Student: The target is the beta subunit of archaeal ADP-forming acetate–CoA ligase I: MSLLGFDESIALMKRYGVRVPEFELAKGADEAARLAAKLGYPVALKVASEKIIHKSDVGGVKLNLRDAAEVRRAYGDIAHAVGKANSGRMLVQKMAPGGVELIVGGKQDAQFGPVLAFGIGGIFVEVFKDVSLRICPIDKVEAKKMMHEIKGYPILKGMRGMKPVDEEALAELLVSVSKLMAENDVKELDLNPVIAYAHGYVAVDARVIS

The starting binder is a 73-residue minibinder: MSEEELEEELYEALEKLAMAFKAGDEDEFRKYLKKFGIEVPEDEYLDRAYKLKLLLRAMDRFIERLEKRQKRR

Predicted structure:
Amino acid sequence: MSLLGFDESIALMKRYGVRVPEFELAKGADEAARLAAKLGYPVALKVASEKIIHKSDVGGVKLNLRDAAEVRRAYGDIAHAVGKANSGRMLVQKMAPGGVELIVGGKQDAQFGPVLAFGIGGIFVEVFKDVSLRICPIDKVEAKKMMHEIKGYPILKGMRGMKPVDEEALAELLVSVSKLMAENDVKELDLNPVIAYAHGYVAVDARVIS
Amino acid sequence: MSEEELEEELYEALEKLAMAFKAGDEDEFRKYLKKFGIEVPEDEYLDRAYKLKLLLRAMDRFIERLEKRQKRR
């Protein structure tokens, strides 16, 4: 089993129509700053290494960088923190707007084969274990059913002035990920977070173990 | 306070309650539990299983509130 590299992971996401943030790859602090200005602040800066599964745990991620000076400083800090694991490239990514943060997961189960999981991020998955499961592949009808099954489903329909999330786009995402899991020898997939909006979504991070 | 503002306050309280549960912070847990109309006598012992039951009740009340509002619209 091995963690897919950034390029392979992005290619896989695009092959299945999974929406990812606009990004650039930089090979130095000055290039990172120029690309950040092009993408638009605020930006995130992330190490682009196949050897780091949990980038935040090792100081490989800096968020909410608001100008070129912050980007250059963050580049140095990440490079120092990750040392030998640094691939010489860092991902510069425009920060996605806030929305409803979701988790979409996939895993090969010894008994059932590929299994898809869906839930609301944060305390709902972590504390309440509010997750629905399906054996892959699924169709759009099953995708909508699995979203409706979580106890937190009313959050997707909107709270505190927020509009309902785009359940059609999310259903398409769930179908696409279920196809990905059924058609490829992927051991584990984790889209966390997927940020959902009134129109569309973005899968901000993807971890794929093949 | 608007219904939207109250919903945001309750969602934040639910997050605080869940974090207090994880941390074992009894004072914070009891504090935020009250936001959901769940009162426990101050001298009553709360083991982890009972805290979990109360936490799930708070989540249920929050979700029920959202469902009721959404059905009125």

Where do they meet?

Tutor: Binder helices 1 and 3 cover the target's hydrophobic Ile123, Phe124, Val127, Phe128, Pro154, Ile155 and Met159, bordered by Glu126, Lys151 and Arg160. Residues numbered above 73 are always the target's, the rest the binder's. All structures here are modeled, so every binding effect is a prediction.

Student: What does Y11V+L55F+I63E do? Tyr11 rests on Phe124 and Met159, Leu55 on Phe128, and Ile63 on Pro154 and Ile155.

Tutor: Predicted binding is far weaker than for the start, and no reliable pose emerges. Placing a charge against Pro154 and Ile155 is a plausible cause, though either other change could contribute.

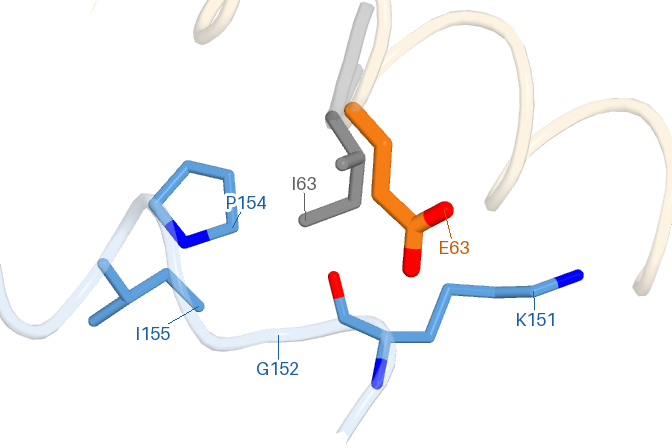
I63E is overlaid on the earlier pose near Lys151, Pro154 and Ile155, with the old side chain gray, the new one orange and target residues blue. In every panel, a dashed line is a polar contact in that particular model; a bond that most other predictions lack is treated as absent in the text.

Student: And K53R+E67K? Lys53 has no lasting target contact, while Glu67 touches Pro154.

Tutor: This design outperforms the start in silico and becomes the incumbent, the one later changes build on. Arg53 makes no lasting contact and Lys67 still touches Pro154. Ile63 gains Phe124, and Met59 loses Asp130. These contacts don't clearly explain the gain.

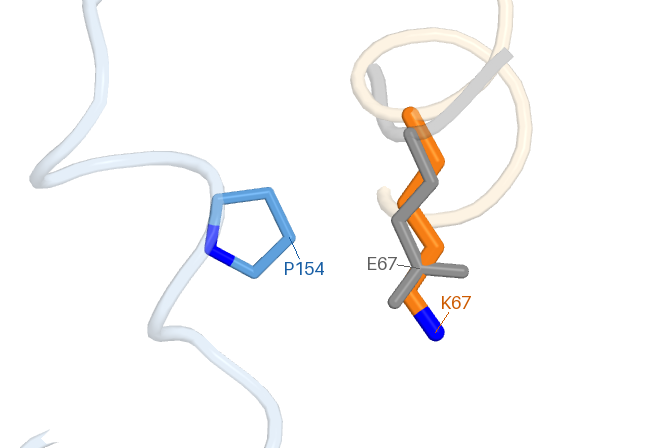
E67K is shown beside the target's Pro154.

Student: In Y11F+K22L+L56N, the old residues are Tyr11 on Phe124 and Met159, Lys22 on Val127, and Leu56 on Phe128. How does it fare?

Tutor: It scores far below the incumbent. Phe11 keeps both partners and adds Arg160, and Leu22 still meets Val127, but Asn56 only grazes Phe128 and Lys151, and Ile63 loses Phe124. A short, polar asparagine probably covers the Phe128 ring poorly.

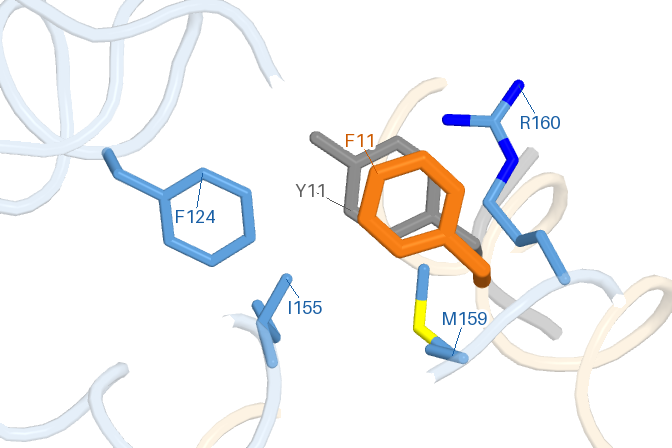
Y11F is shown with Phe124, Ile155, Met159 and Arg160.

Student: What about E15D+Q70E? Glu15 lies against Ile123. Gln70 touches Pro154 and Lys157 and hydrogen-bonds to the backbone of Pro154 and Gly158.

Tutor: It is expected to be a much weaker binder. Asp15 retains Ile123, but Glu70 keeps only Lys157, and Ile63 loses Ile155. Glutamine's amide can donate hydrogen bonds to backbone carbonyls and a carboxylate cannot, which likely accounts for the missing bonds.

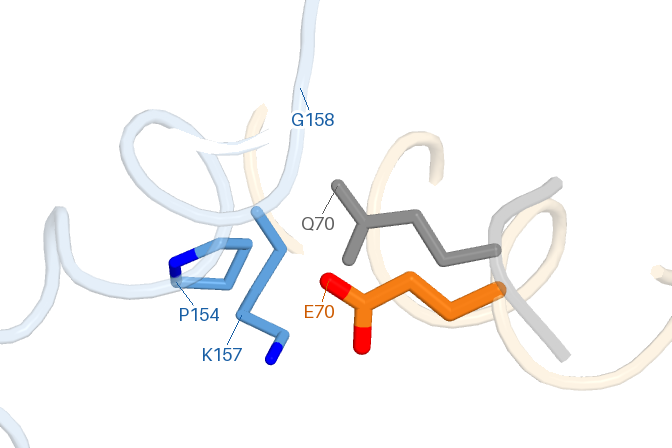
Q70E is shown with Pro154, Lys157 and Gly158.

Student: L14F+L66T replaces Leu14, which contacts Ile123, Phe124 and Phe128, and Leu66, which contacts Pro154, Ile155 and Met159. What happens?

Tutor: The design underperforms badly in silico, with no dependable placement. Phenylalanine may crowd the target's aromatic rings, while threonine may be too short and polar to replace Leu66.

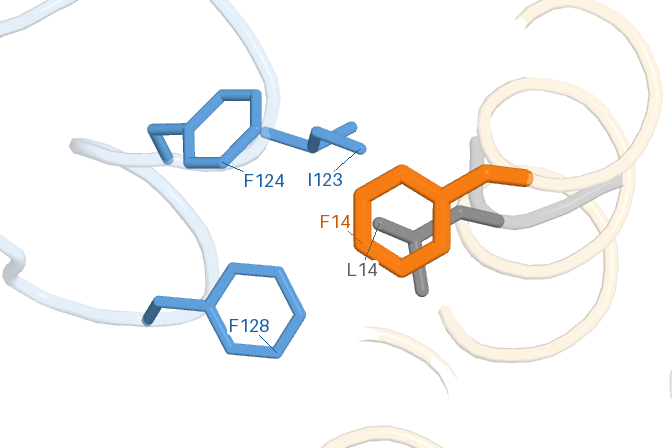
L14F is shown among Ile123, Phe124 and Phe128.

Student: And E8V+L55Q, where Glu8 leans on Arg160 and Leu55 on Phe128?

Tutor: It is predicted to bind more weakly. Val8 still meets Arg160, but Gln55 merely brushes Val127 and Phe128. Leu14 loses Phe128, Ala18 loses Ile123, and Lys22 loses Val127. A polar amide may unsettle this hydrophobic patch, and removing the acid near Arg160 could also matter.

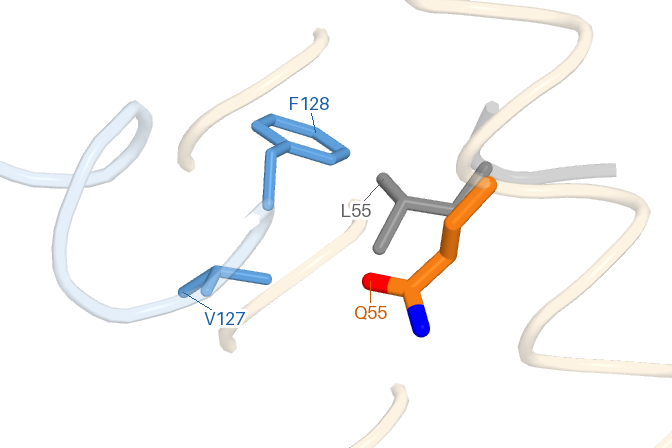
L55Q is shown beside Val127 and Phe128.

Student: How does L14A+M59D compare? Leu14 meets Ile123, Phe124 and Phe128, and Met59 meets both rings and Lys151.

Tutor: It scores far below the incumbent, and its pose is uncertain. Alanine likely leaves a gap, while aspartate would lose favorable contact with water if buried against the rings.

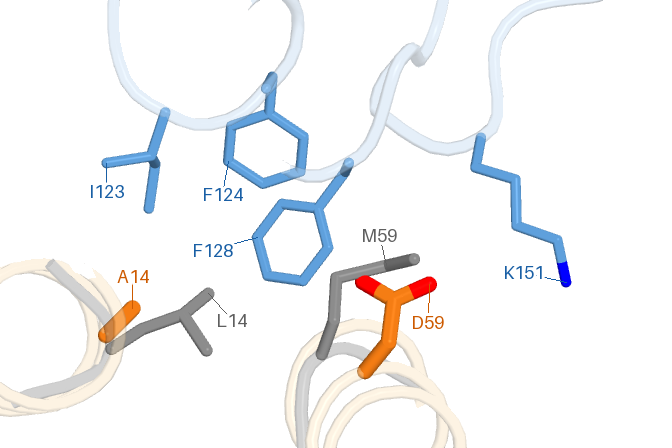
M59D and L14A are overlaid on the earlier pose near Ile123, Phe124, Phe128 and Lys151.

Student: What of L14I+A18G+Q70M? Besides Leu14, it alters Ala18, on Ile123 and Val127, and Gln70, with its backbone hydrogen bonds.

Tutor: Predicted binding is much weaker. Ile14 loses Ile123, Gly18 hardly reaches its partners, and Met70 touches Pro154 and Lys157 without hydrogen bonding. Other contacts shift both ways: Phe21 gains Val127, for example, while Leu56 loses Phe128. The lost bonds and glycine's tendency to loosen helices may both count.

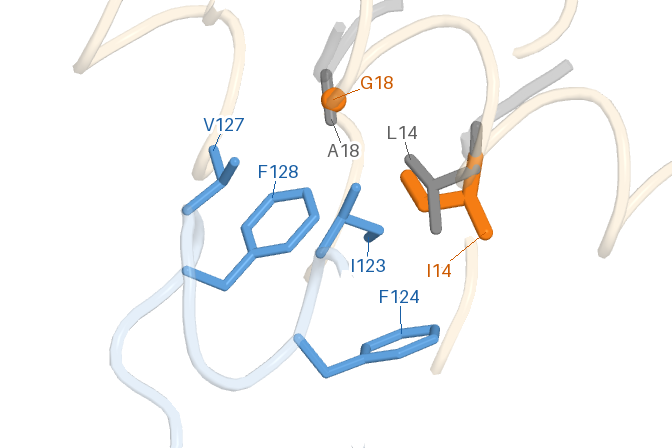
L14I and A18G are shown with Ile123, Phe124, Val127 and Phe128.

Student: And L14P+F62L+K67N? Leu14 sits by the two rings, Phe62 on Ile155 and Met159, and Lys67 on Pro154.

Tutor: This one is expected to bind far more weakly and has no trustworthy pose. Proline lacks the backbone NH a helix needs, so it may distort helix 1. The smaller Leu62 could also leave Met159 less covered.

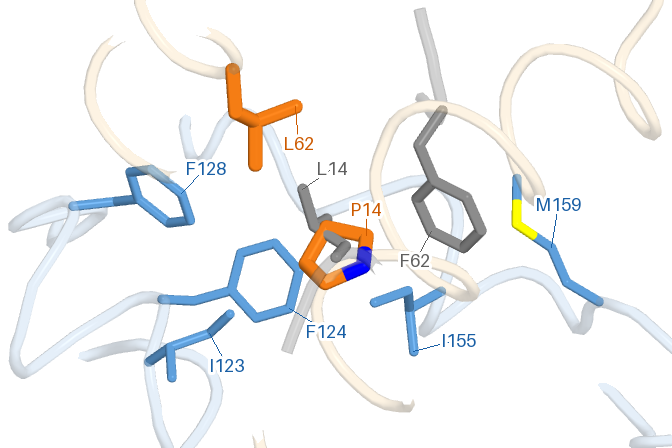
L14P and F62L are shown with Ile123, Phe124, Phe128, Ile155 and Met159.

Student: In E4Y+M59E+F62I, Glu4 starts against Arg160 and Gly161, Met59 against Phe124, Phe128 and Lys151, and Phe62 against Ile155 and Met159. What is the result?

Tutor: It underperforms by a wide margin in silico. Neither Tyr4 nor Ile62 holds a steady contact, and Ile63 loses Ile155. Glu59 keeps methionine's partners and forms a salt bridge with Lys151, but lies near the like-charged Asp130. The bridge probably cannot repay that repulsion and the lost packing.

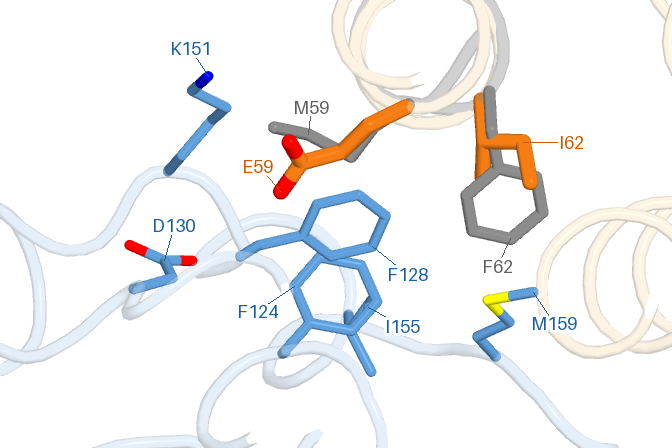
M59E and F62I are shown with Phe124, Phe128, Asp130, Lys151, Ile155 and Met159.

Student: What about M19H+L55A+M59L? Met19 grazes Ile123, Leu55 rests on Phe128, and Met59 spans both rings and Lys151.

Tutor: It is predicted to bind more tightly and becomes the incumbent, retaining K53R+E67K. His19 has no steady contact, Ala55 just brushes Phe128, and Leu59 covers both rings. Ala18 gains Phe128 and Phe21 gains Val127, although Leu14 loses Ile123, Phe62 loses Ile155, and Glu4 stops packing against Gly161. Alanine may give Phe128 room to settle while leucine keeps its surroundings nonpolar, but no single change can be credited.

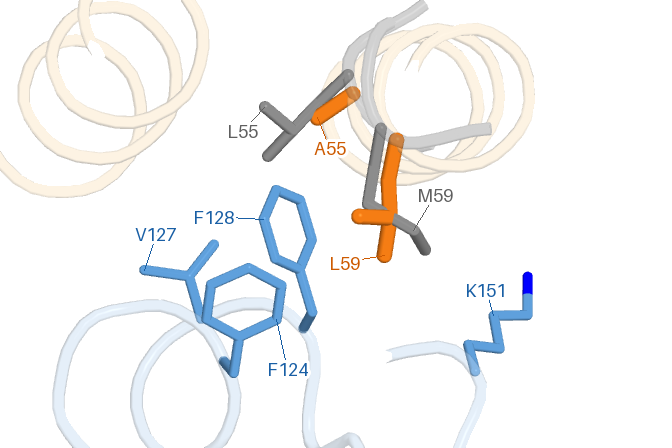
M59L and L55A are shown with Phe124, Val127, Phe128 and Lys151.

Student: How does E7M+E8Y+K22F do? Glu7 skims Met159 and Arg160, and Glu8 touches Arg160. Lys22 lies on Val127 and now forms a salt bridge with Glu126.

Tutor: Predicted binding is far weaker, with no convincing pose. The likely cost is charge complementarity, since two acids near Arg160 and the partner of Glu126 all disappear.

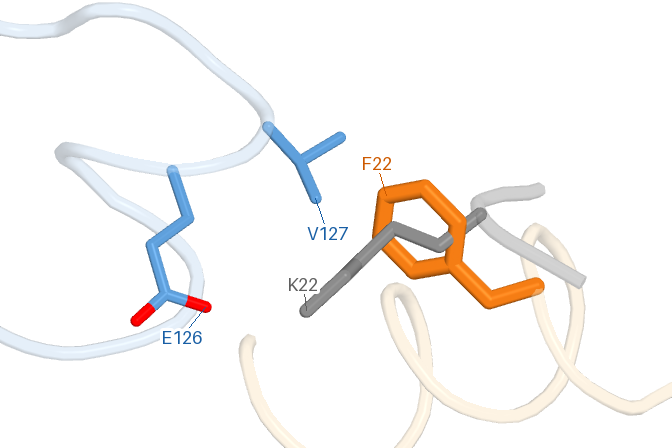
K22F is overlaid on the earlier pose beside Glu126 and Val127.

Student: And Y11V+L14I+K22R? Tyr11 currently contacts Phe124, Met159 and Arg160, Leu14 contacts Phe128, and Lys22 contacts Glu126 and Val127.

Tutor: It scores far below the incumbent. Val11 loses Phe124, Ile14 keeps Phe128, and Arg22 keeps the salt bridge but loses Val127. Glu15 gains a bridge to Arg160, while Arg69 loses its hydrogen bond to the Gly158 backbone. Valine seems too short to span the site, and both β-branched replacements suit a helix less well.

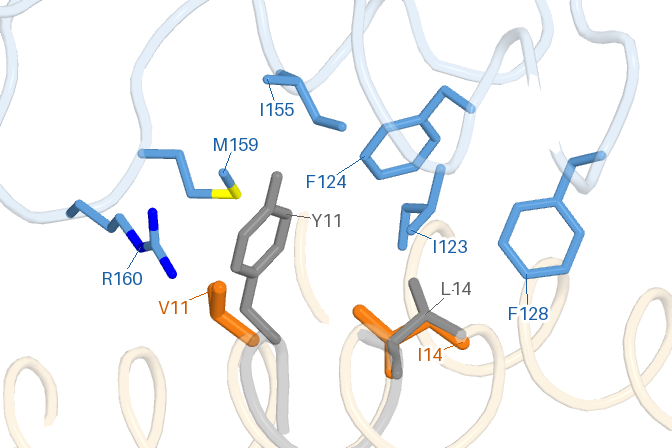
Y11V and L14I are shown with Ile123, Phe124, Phe128, Ile155, Met159 and Arg160.

Student: E4D+Y11H+D60W alters Glu4's hydrogen bond to the Gly161 backbone, Tyr11's packing, and Asp60's salt bridge with Lys151. What follows?

Tutor: A much weaker binder is expected, and its placement is unresolved. Tryptophan cannot form the salt bridge, aspartate may fall short of Gly161, and histidine offers less hydrophobic surface than tyrosine.

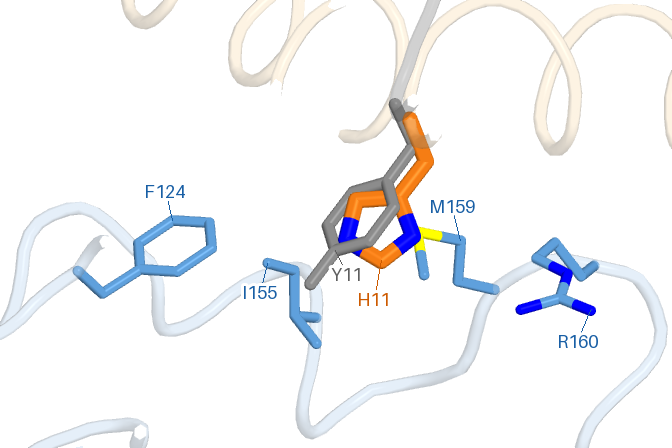
Y11H is shown with Phe124, Ile155, Met159 and Arg160.

Student: What about L14Q+L56F, where both leucines touch Phe128?

Tutor: It underperforms heavily in silico, without a reliable pose. Glutamine brings polarity into the patch, and phenylalanine may crowd it. Every design replacing Leu14 fares poorly, suggesting a need for leucine's shape, though other changes always accompany it.

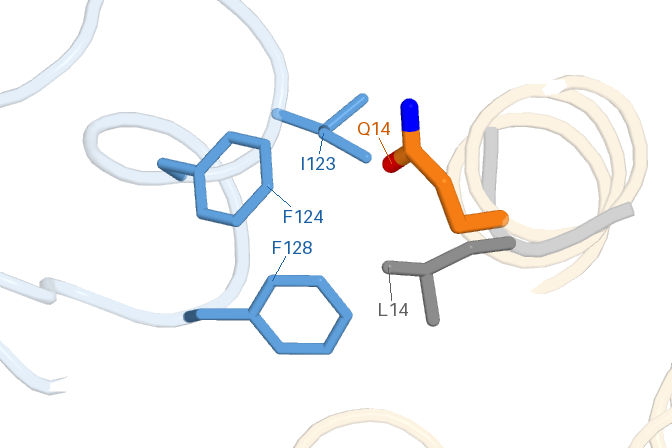
L14Q is overlaid on the earlier pose near Ile123, Phe124 and Phe128.

Student: Which design is best overall?

Tutor: The one carrying M19H+K53R+L55A+M59L+E67K, which scores above the start and has a confidently predicted interface: MSEEELEEELYEALEKLAHAFKAGDEDEFRKYLKKFGIEVPEDEYLDRAYKLRLALRALDRFIERLKKRQKRR

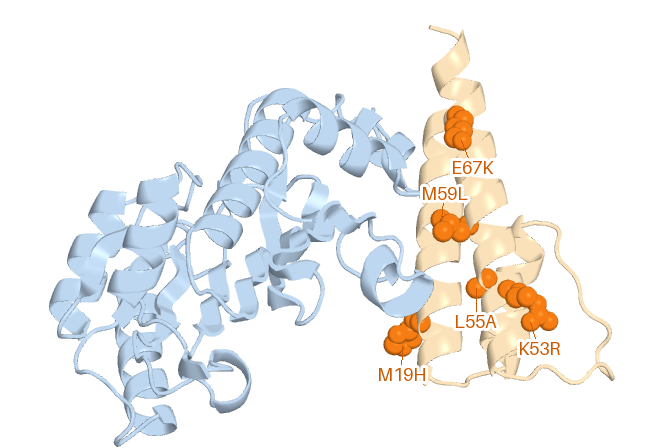
The final complex shows the target in pale blue, the binder in pale orange, and side chains differing from the start as orange spheres.

Student: So what does this target want from a binder?

Tutor: The predictions favor a close nonpolar fit around Phe124, Val127 and Phe128: leucines at 14, 56 and 59, alanines at 18 and 55, and Phe21. Tyr11 reaches from Phe124 to Met159, while Phe62, Ile63 and Leu66 cover the Pro154, Ile155 and Met159 patch.

At the rim, they favor Lys22 opposite Glu126, Asp60 opposite Lys151, glutamates at 4 and 8 near Gly161 and Arg160, and Arg69 and Gln70 hydrogen-bonding to the target's backbone.

They disfavor acids at 59 or 63, polar or bulkier replacements around Phe128, helix-breaking residues, and loss of those rim partners. Because the changes come in groups, each single-position preference remains an inference.